Changing a minibinder against a Bacteroidota acyltransferase

The target is an acyltransferase from Bacteroidota: MPYVMVASGGQFIIGKNFSMHNGIKGNPIGSYNKCTFFVDKGARLTIGDHVGISQAALICHHSITIGNDVKIGGGVRIYDTDFHSLDAAIRAGKDDILHKAKAPVVIGNNAFIGAFSIILKGVTIGQNSIIGAGSVVTRSVPDNQIWAGNPAKFIKEA

The starting binder has 65 residues: MEERIVTIINSKGEKVKIRLRKSDSGSIQIEVIDGSLFSKDMRKIFKLAKKLFKDDSINEIDFEN

Predicted structure:
């Protein structure tokens, strides 16, 4: 069973034929991890049609939109927030949560996100694009390209 | 788009008011108006949506595995 939390004002939208694997059953790549769907107060998590995910964490504090026919490899993390202030003094104080940055994440149709990759806030992955396994995506990826690495960079046309 | 607003008891025994929508494409939209939803509630919500929208084609997503 995945971990799910949808807070007040939150929206969770799920398209047809959504496929999910939790723990080692069906797809062991992400090991014993369970999928996590966290939708904070007033946030929106959208999953399109024919999406497959395994042991992935979708942590939504603003909006995360997954398009149609997307494959998300085992152990992928998608975060639309920094969780904390980038200012050390603010982060140490009681107001830290008020200063966390948030920006939407969009995964275009037919994208393939390689296992154990991390997609950071404000990133759009273009349609048909591929993220190599183990990548950290810090900038948006155009359509029809393969990107990989930490930080992820262009490799070739898809 | 079909819509129903319902109040349910969540897996922690608390009242939760939700708006369920079924798009023309068949997606299920869950908006929490008041309260919170958790892992065990998701299966109940999809079963409820199937009944309320009278659409046996709504796939029950297995949130138990």
């Amino acid at each position: 069973m995945p971990y799910v939390m949808v807070a007040s004002g939150g929206q969770f939208i799920i398209g047809k034929n959504f496929s999910m694997h939790n723990g080692i059953k069906g797809n062991p790549i992400g090991s014993y991890n369970k999928c996590t769907f966290f939708v904070d107060k007033g946030a929106r998590l959208t999953i399109g049609d024919h999406v497959g995910i395994s042991q992935a964490a979708l942590i939504c504090h603003h909006s995360i939109t997954i398009g149609n026919d997307v494959k998300i490899g085992g152990g992928v993390r998608i975060y639309d927030t920094d969780f904390h202030s980038l200012d050390a003094a603010i982060r140490a104080g009681k107001d830290d949560i008020l200063h966390k940055a948030k920006a939407p994440v969009v995964i275009g149709n037919n994208a393939f996100i390689g296992a154990f990759s991390i997609i950071l806030k404000g990133v759009t992955i273009g349609q048909n694009s591929i993220i190599g396994a183990g990548s950290v995506v810090t900038r948006s990826v155009p359509d029809n390209q393969i990107w990989a690495g930490n930080p992820a960079k262009f490799i070739k046309e898809a | 788009m079909e819509e129903r607003i319902v109040t349910i008891i969540n897996s922690k025994g608390e009242k939760v008011k939700i708006r369920l929508r079924k798009s023309d494409s068949g997606s299920i939209q869950i908006e929490v108006i008041d309260g919170s939803l958790f892992s065990k509630d998701m299966r109940k919500i999809f079963k409820l949506a199937k009944k309320l929208f009278k659409d046996d084609s709504i796939n029950e997503i297995d949130f138990e595995n």

All structures and effects on binding here are a prediction model's presumably reasonable guesses, not measurements.

I61P, in the binder's C-terminal loop, gives a design predicted to associate more readily than the starting one. Isoleucine lies against target I14 and F18, whereas proline reaches only F18. Losing a contact does not explain a gain, but the ring may hold the loop in a useful shape. P61 is carried forward in the template, meaning the best design so far.

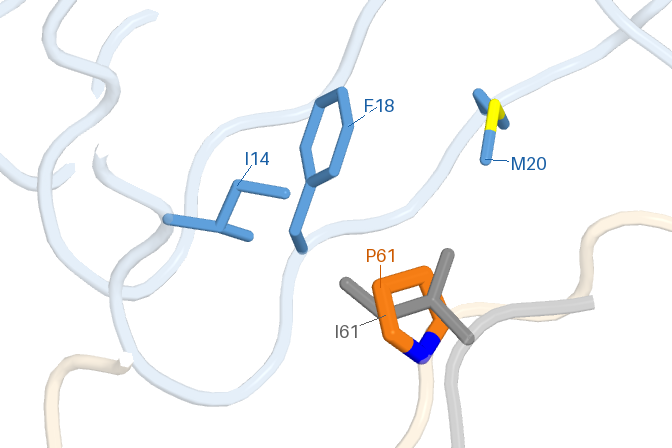
I61P beside target I14, F18 and M20, with the old side chain gray, the new one orange and target residues blue. Here and below, any dashes link polar atoms that lie close in one sampled model; only those that persist from model to model count as bonds in the text.

E31H, I33H and F46L together make predicted binding weaker, so the template stays. H31, in the binder's third strand, still meets target Q11, and H33, just beyond it, keeps its backbone hydrogen bond to target S8. In the helix, however, the smaller L46 loses phenylalanine's contact with target I14. That lost hydrophobic packing is a plausible cause, though the C-terminal loop also shifts its contacts and no change is isolated.

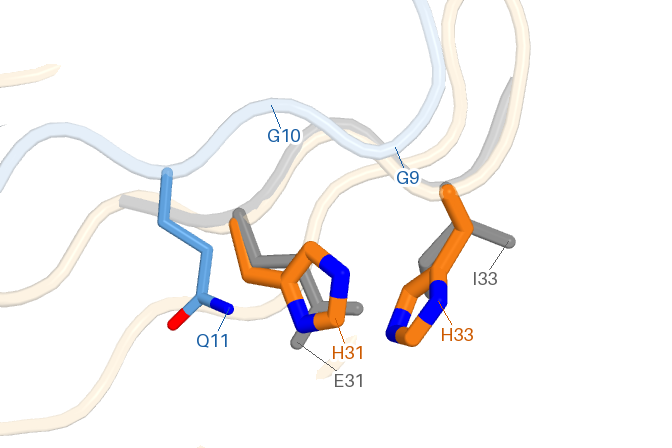
E31H and I33H beside target G9, G10 and Q11.

If the binder undergoes I28V, V32P and N59Q, its complex is expected to form more readily. In the third strand, V28 retains the backbone bond to target I14. P32 keeps target V6 and G9 but gives up valine's contacts with A7, S8 and G10. In the loop, N59 has no steady partner, while the longer Q59 hydrogen bonds to target N17, including its backbone. Binder Q29 also gains a hydrogen bond to target Q11, and E31 a contact with target G9. The credit cannot be divided here, and all three changes enter the template.

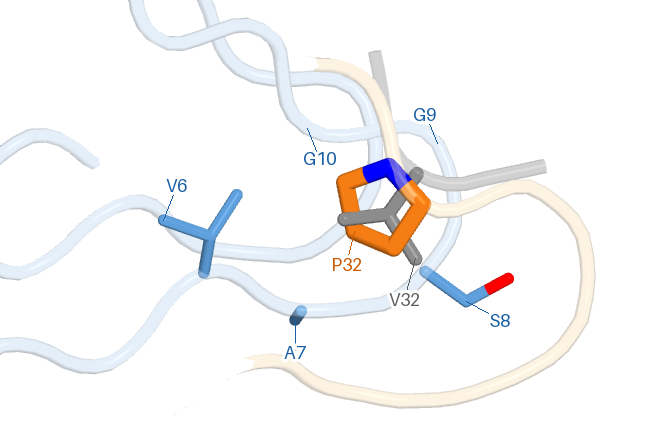
V32P beside target V6 through G10.

Bearing Q29E, S36A and E64D, the binder is predicted to bind with about unchanged strength, and the template stays. On the strand, E29 still rests against target I13 and trades the hydrogen bond to target Q11 for a salt bridge with R44, while binder E31 picks up a bond to Q11. The exchange may be roughly even. Loop positions 36 and 64 only graze the target before and after.

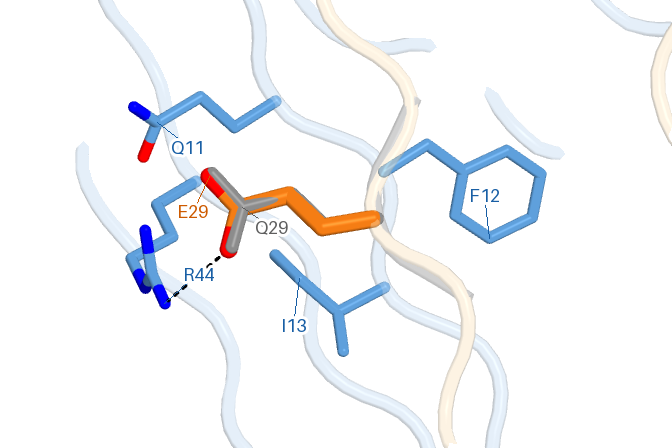
Q29E beside target Q11, I13 and R44.

The design with V28M, P32R and F63K is predicted to associate far less readily than the template and is dropped. It cannot be placed reliably on the target, so its contacts are unknown. In the template, P32 meets target V6, and F63 meets target P2 and M20. Putting charges against these nonpolar groups may be costly.

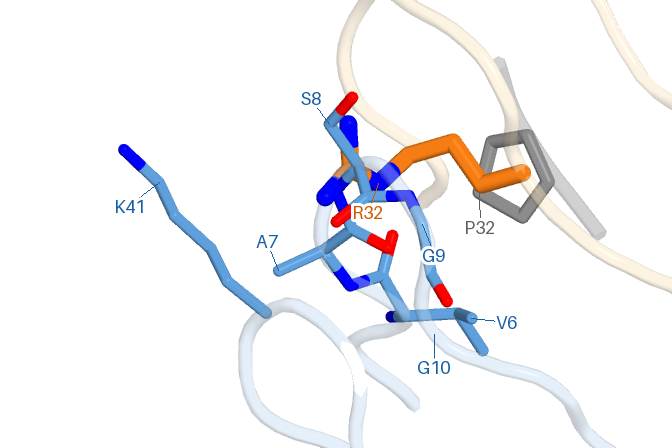
P32R laid onto the template's pose, near target V6 through G10 and K41.

S36A alone makes modelled binding little different and is not kept. This loop serine skims target M5 through S8, and alanine skims nearly the same stretch, so the hydroxyl appears dispensable.

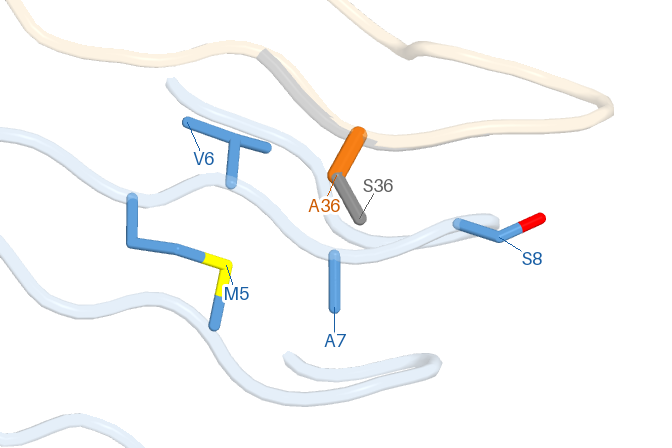
S36A beside target M5 through S8.

With G26Q, P32V and S36L, the complex is expected to form far less readily, and the template stays. At the start of the third strand, Q26 loses glycine's faint contact with target K16. V32 regains target A7, S8 and G10, and L36 leans on A7, but the Q29 bond to target Q11 and the E31 contact with target G9 disappear. Glycine permits unusual backbone angles and proline restricts them, so replacing both may disturb the strand despite the added contacts.

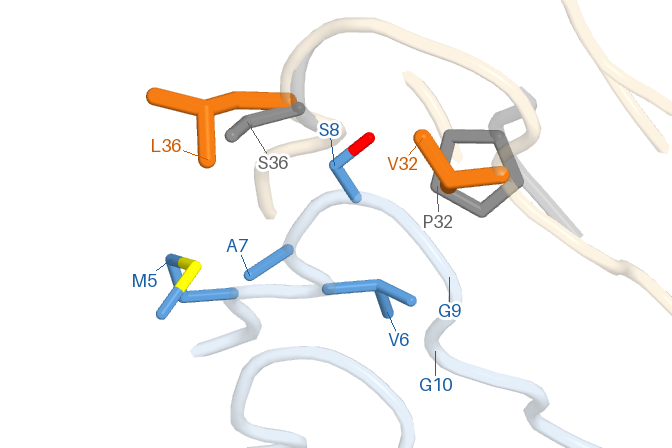
P32V and S36L beside target M5 through G10.

Carrying P32V, S36A and F63L, the binder is predicted to bind less strongly, and the design is dropped. V32 again touches more of the target while E31 loses target G9. L63 preserves phenylalanine's contacts and adds packing against target M1. Since S36A alone is neutral, suspicion falls on the missing proline or aromatic ring.

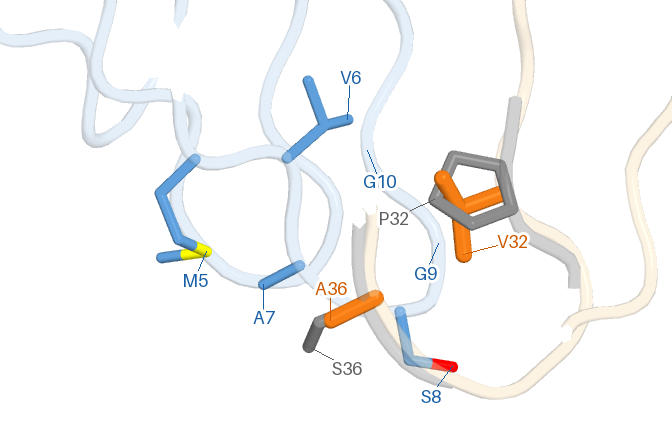
P32V and S36A beside target M5 through G10.

The T7E design is predicted to associate about as readily as the template and is not kept. Neither side chain at this first-strand position has a steady target contact.

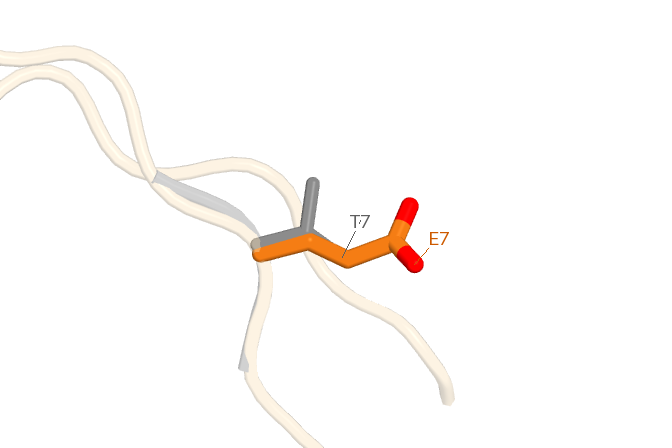
T7E, with no target residue close enough to draw.

S39Y makes predicted binding far weaker, so serine stays. In the binder's helix, its small hydroxyl hydrogen bonds to the backbone of target P2 and V4. Tyrosine keeps the main-chain bond to V4 and lies against target M1, P2 and V4, but loses those side-chain bonds. Binder Q59 also lets go of target N17. The bulky ring apparently cannot replace a precisely placed hydroxyl.

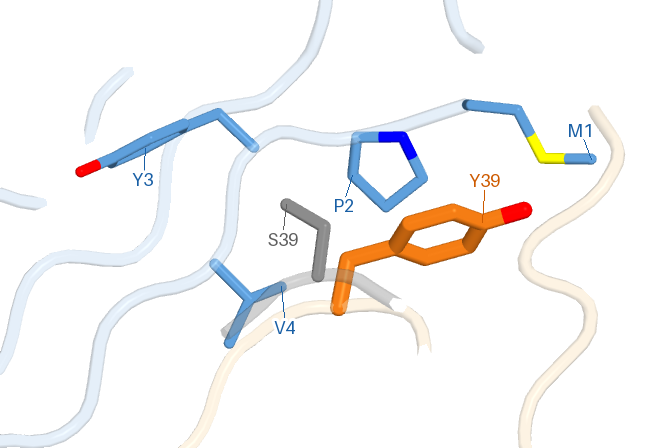
S39Y beside target M1 through V4.

If the binder undergoes K47R, its complex is expected to form about as readily, and the template stays. This helix position remains positively charged and without a steady target partner.

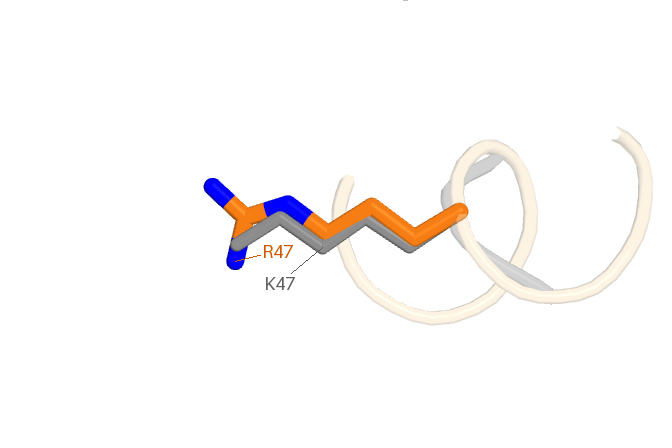
K47R, with no target residue close enough to draw.

Bearing P32S, the binder is predicted to bind less strongly, so proline stays. Serine adds a backbone bond to target G10 but loses the packing against target V6, and E31 loses target G9. Binder L37 now meets V6, apparently without compensating. This single change suggests that proline's nonpolar ring or its rigidity is worth more than the extra hydrogen bond.

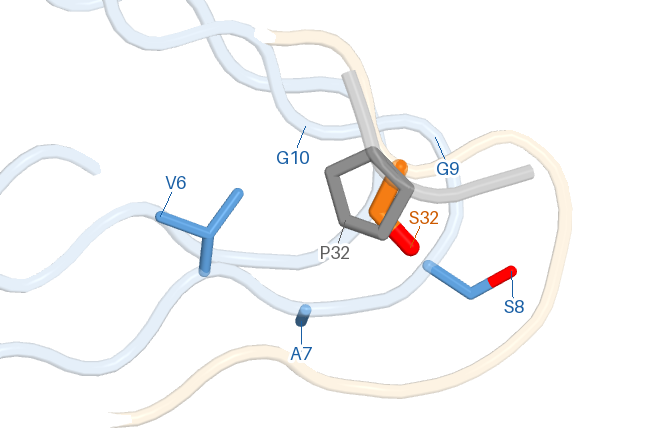
P32S beside target V6 through G10.

The design with Q29E, S36G and K51E is predicted to associate about as readily as the template and is not kept. E29 again forms a salt bridge with target R44 as E31 takes over the bond to target Q11. G36 only brushes target V6, and helix position 51 has no steady contact with either charge. Once more, the salt bridge brings no evident gain.

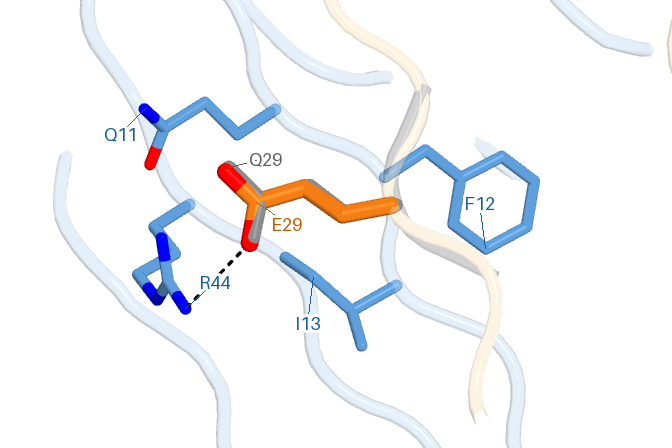
Q29E beside target Q11, I13 and R44.

S25D, I30Y and M42T make computed binding weaker and are dropped. Loop position 25 remains at the fringe of target K16. On the strand, Y30 keeps the backbone bond to target F12 and adds packing against V6 and F12. In the helix, methionine reaches target V4 and F12, whereas the short, polar T42 scarcely reaches V4. Losing that hydrophobic cover may be the cost, though crowding by tyrosine is also possible.

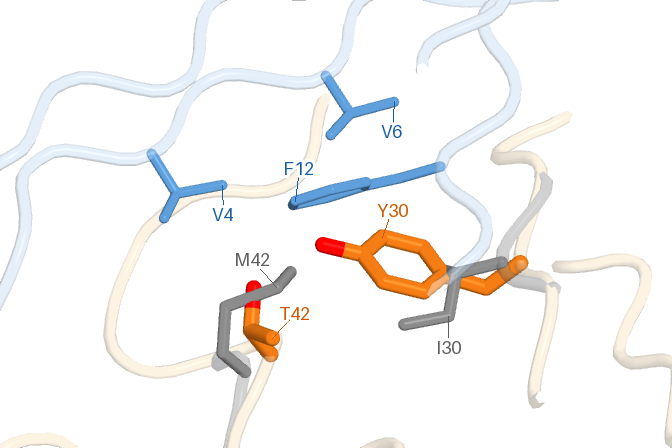
I30Y and M42T beside target V4, V6 and F12.

With S36Y, the complex is expected to form about as readily, and the template stays. Tyrosine turns serine's glancing contact into packing against target M5 and A7, yet covering this patch seems to add little.

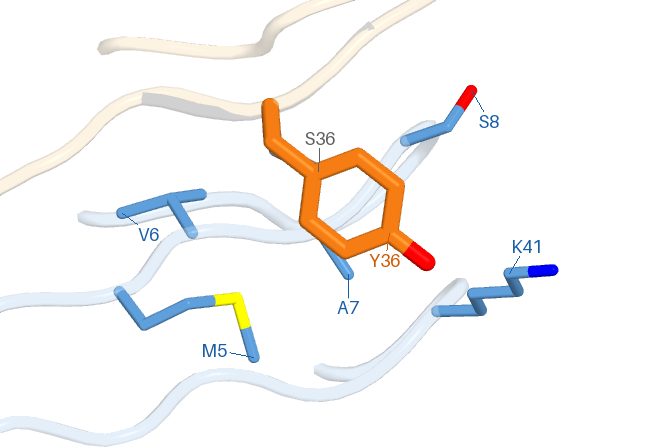
S36Y beside target M5 through S8 and K41.

Carrying S25I, I30F and S39V, the binder is predicted to bind far less strongly, and the design is dropped. The I25 backbone bonds to target K16, and F30 adds contacts with target V6, F12 and I14. Valine at 39, however, has no hydroxyl for the backbone of target P2 and V4, and it also loses target M1. The parallel with S39Y points to position 39, although the other changes may contribute.

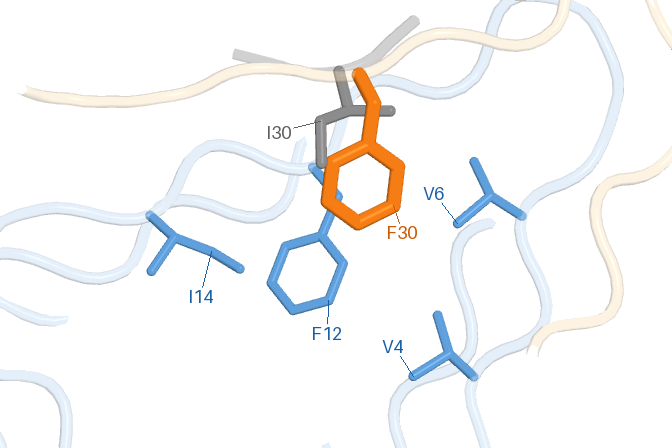
I30F beside target V4, V6, F12 and I14.

The I33T design is predicted to associate about as readily as the template and is not kept. This loop residue bonds to target S8 through its backbone, which threonine supplies equally well.

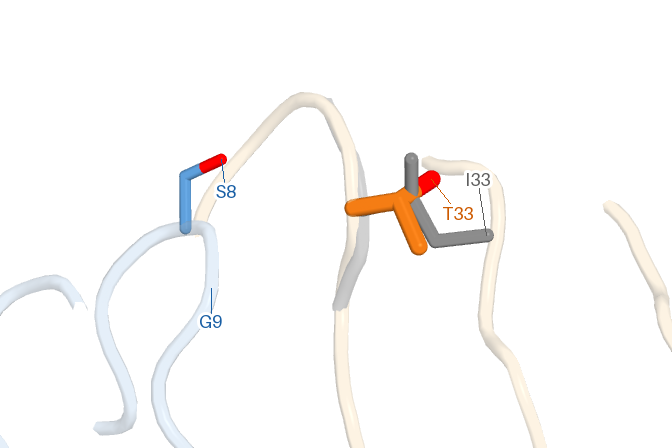
I33T beside target S8 and G9.

V28I makes predicted binding little different, so valine stays. Both residues form the same backbone bond to target I14. This reversal suggests that the earlier gain comes from V32P, N59Q or both.

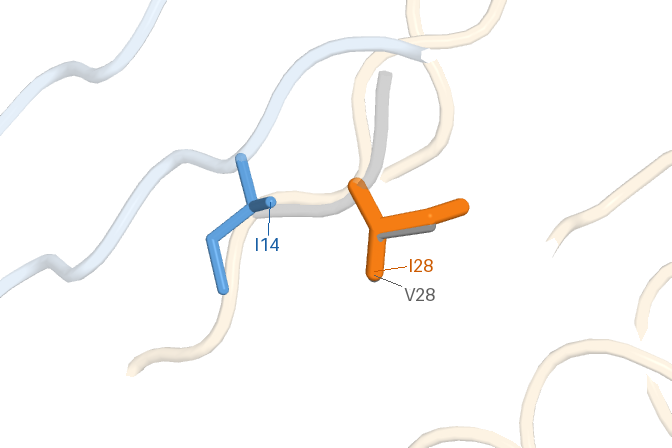
V28I beside target I14.

If the binder undergoes S57D, its complex is expected to form about as readily, and the template stays. The loop serine only brushes target K16, and aspartate makes no steady contact despite its complementary charge.

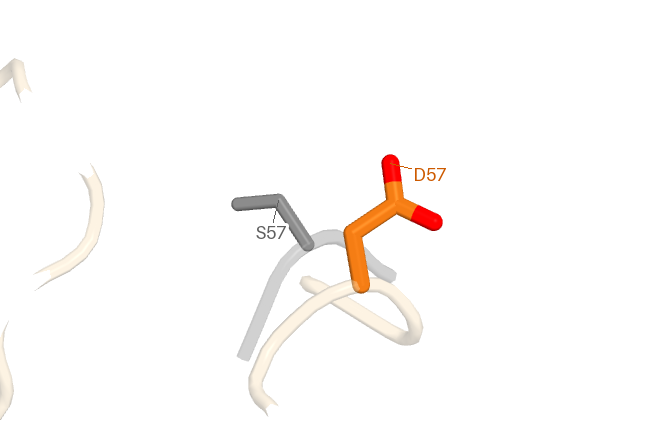
S57D, with no target residue close enough to draw.

The best design carries I28V, V32P, N59Q and I61P, has a confidently modelled interface, and is predicted to bind far better than the start: MEERIVTIINSKGEKVKIRLRKSDSGSVQIEPIDGSLFSKDMRKIFKLAKKLFKDDSIQEPDFEN

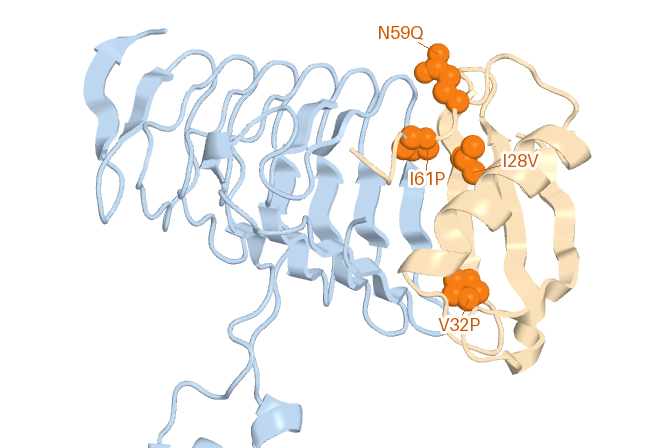
The whole complex, with the target pale blue, the binder pale orange and side chains that differ from the start as orange spheres.

The predictions favor a binder that pairs its backbone with the target's, through positions 28, 30, 32, 35, 37 and 39, along target V4 to I14. Around that pairing they favor serine at 39, bonding to the backbone of target P2 and V4, and proline at 32, against target V6. The C-terminal loop does best with proline at 61 beside target F18, and possibly benefits from glutamine at 59 reaching target N17. Large hydrophobic side chains at 42, 46 and 63 seem to suit the target's P2, V4, F12, I14 and M20, though that evidence comes from combined changes.

Binder positions 7, 29, 36, 47, 51, 57 and 64 tolerate substitution, as do 28 and 33 with similarly shaped side chains. The predictions argue against replacing S39 or P32 and, less certainly, against aromatic rings at 30, losing G26, or shrinking or charging the hydrophobic anchors. Extra contacts alone do not promise stronger predicted binding.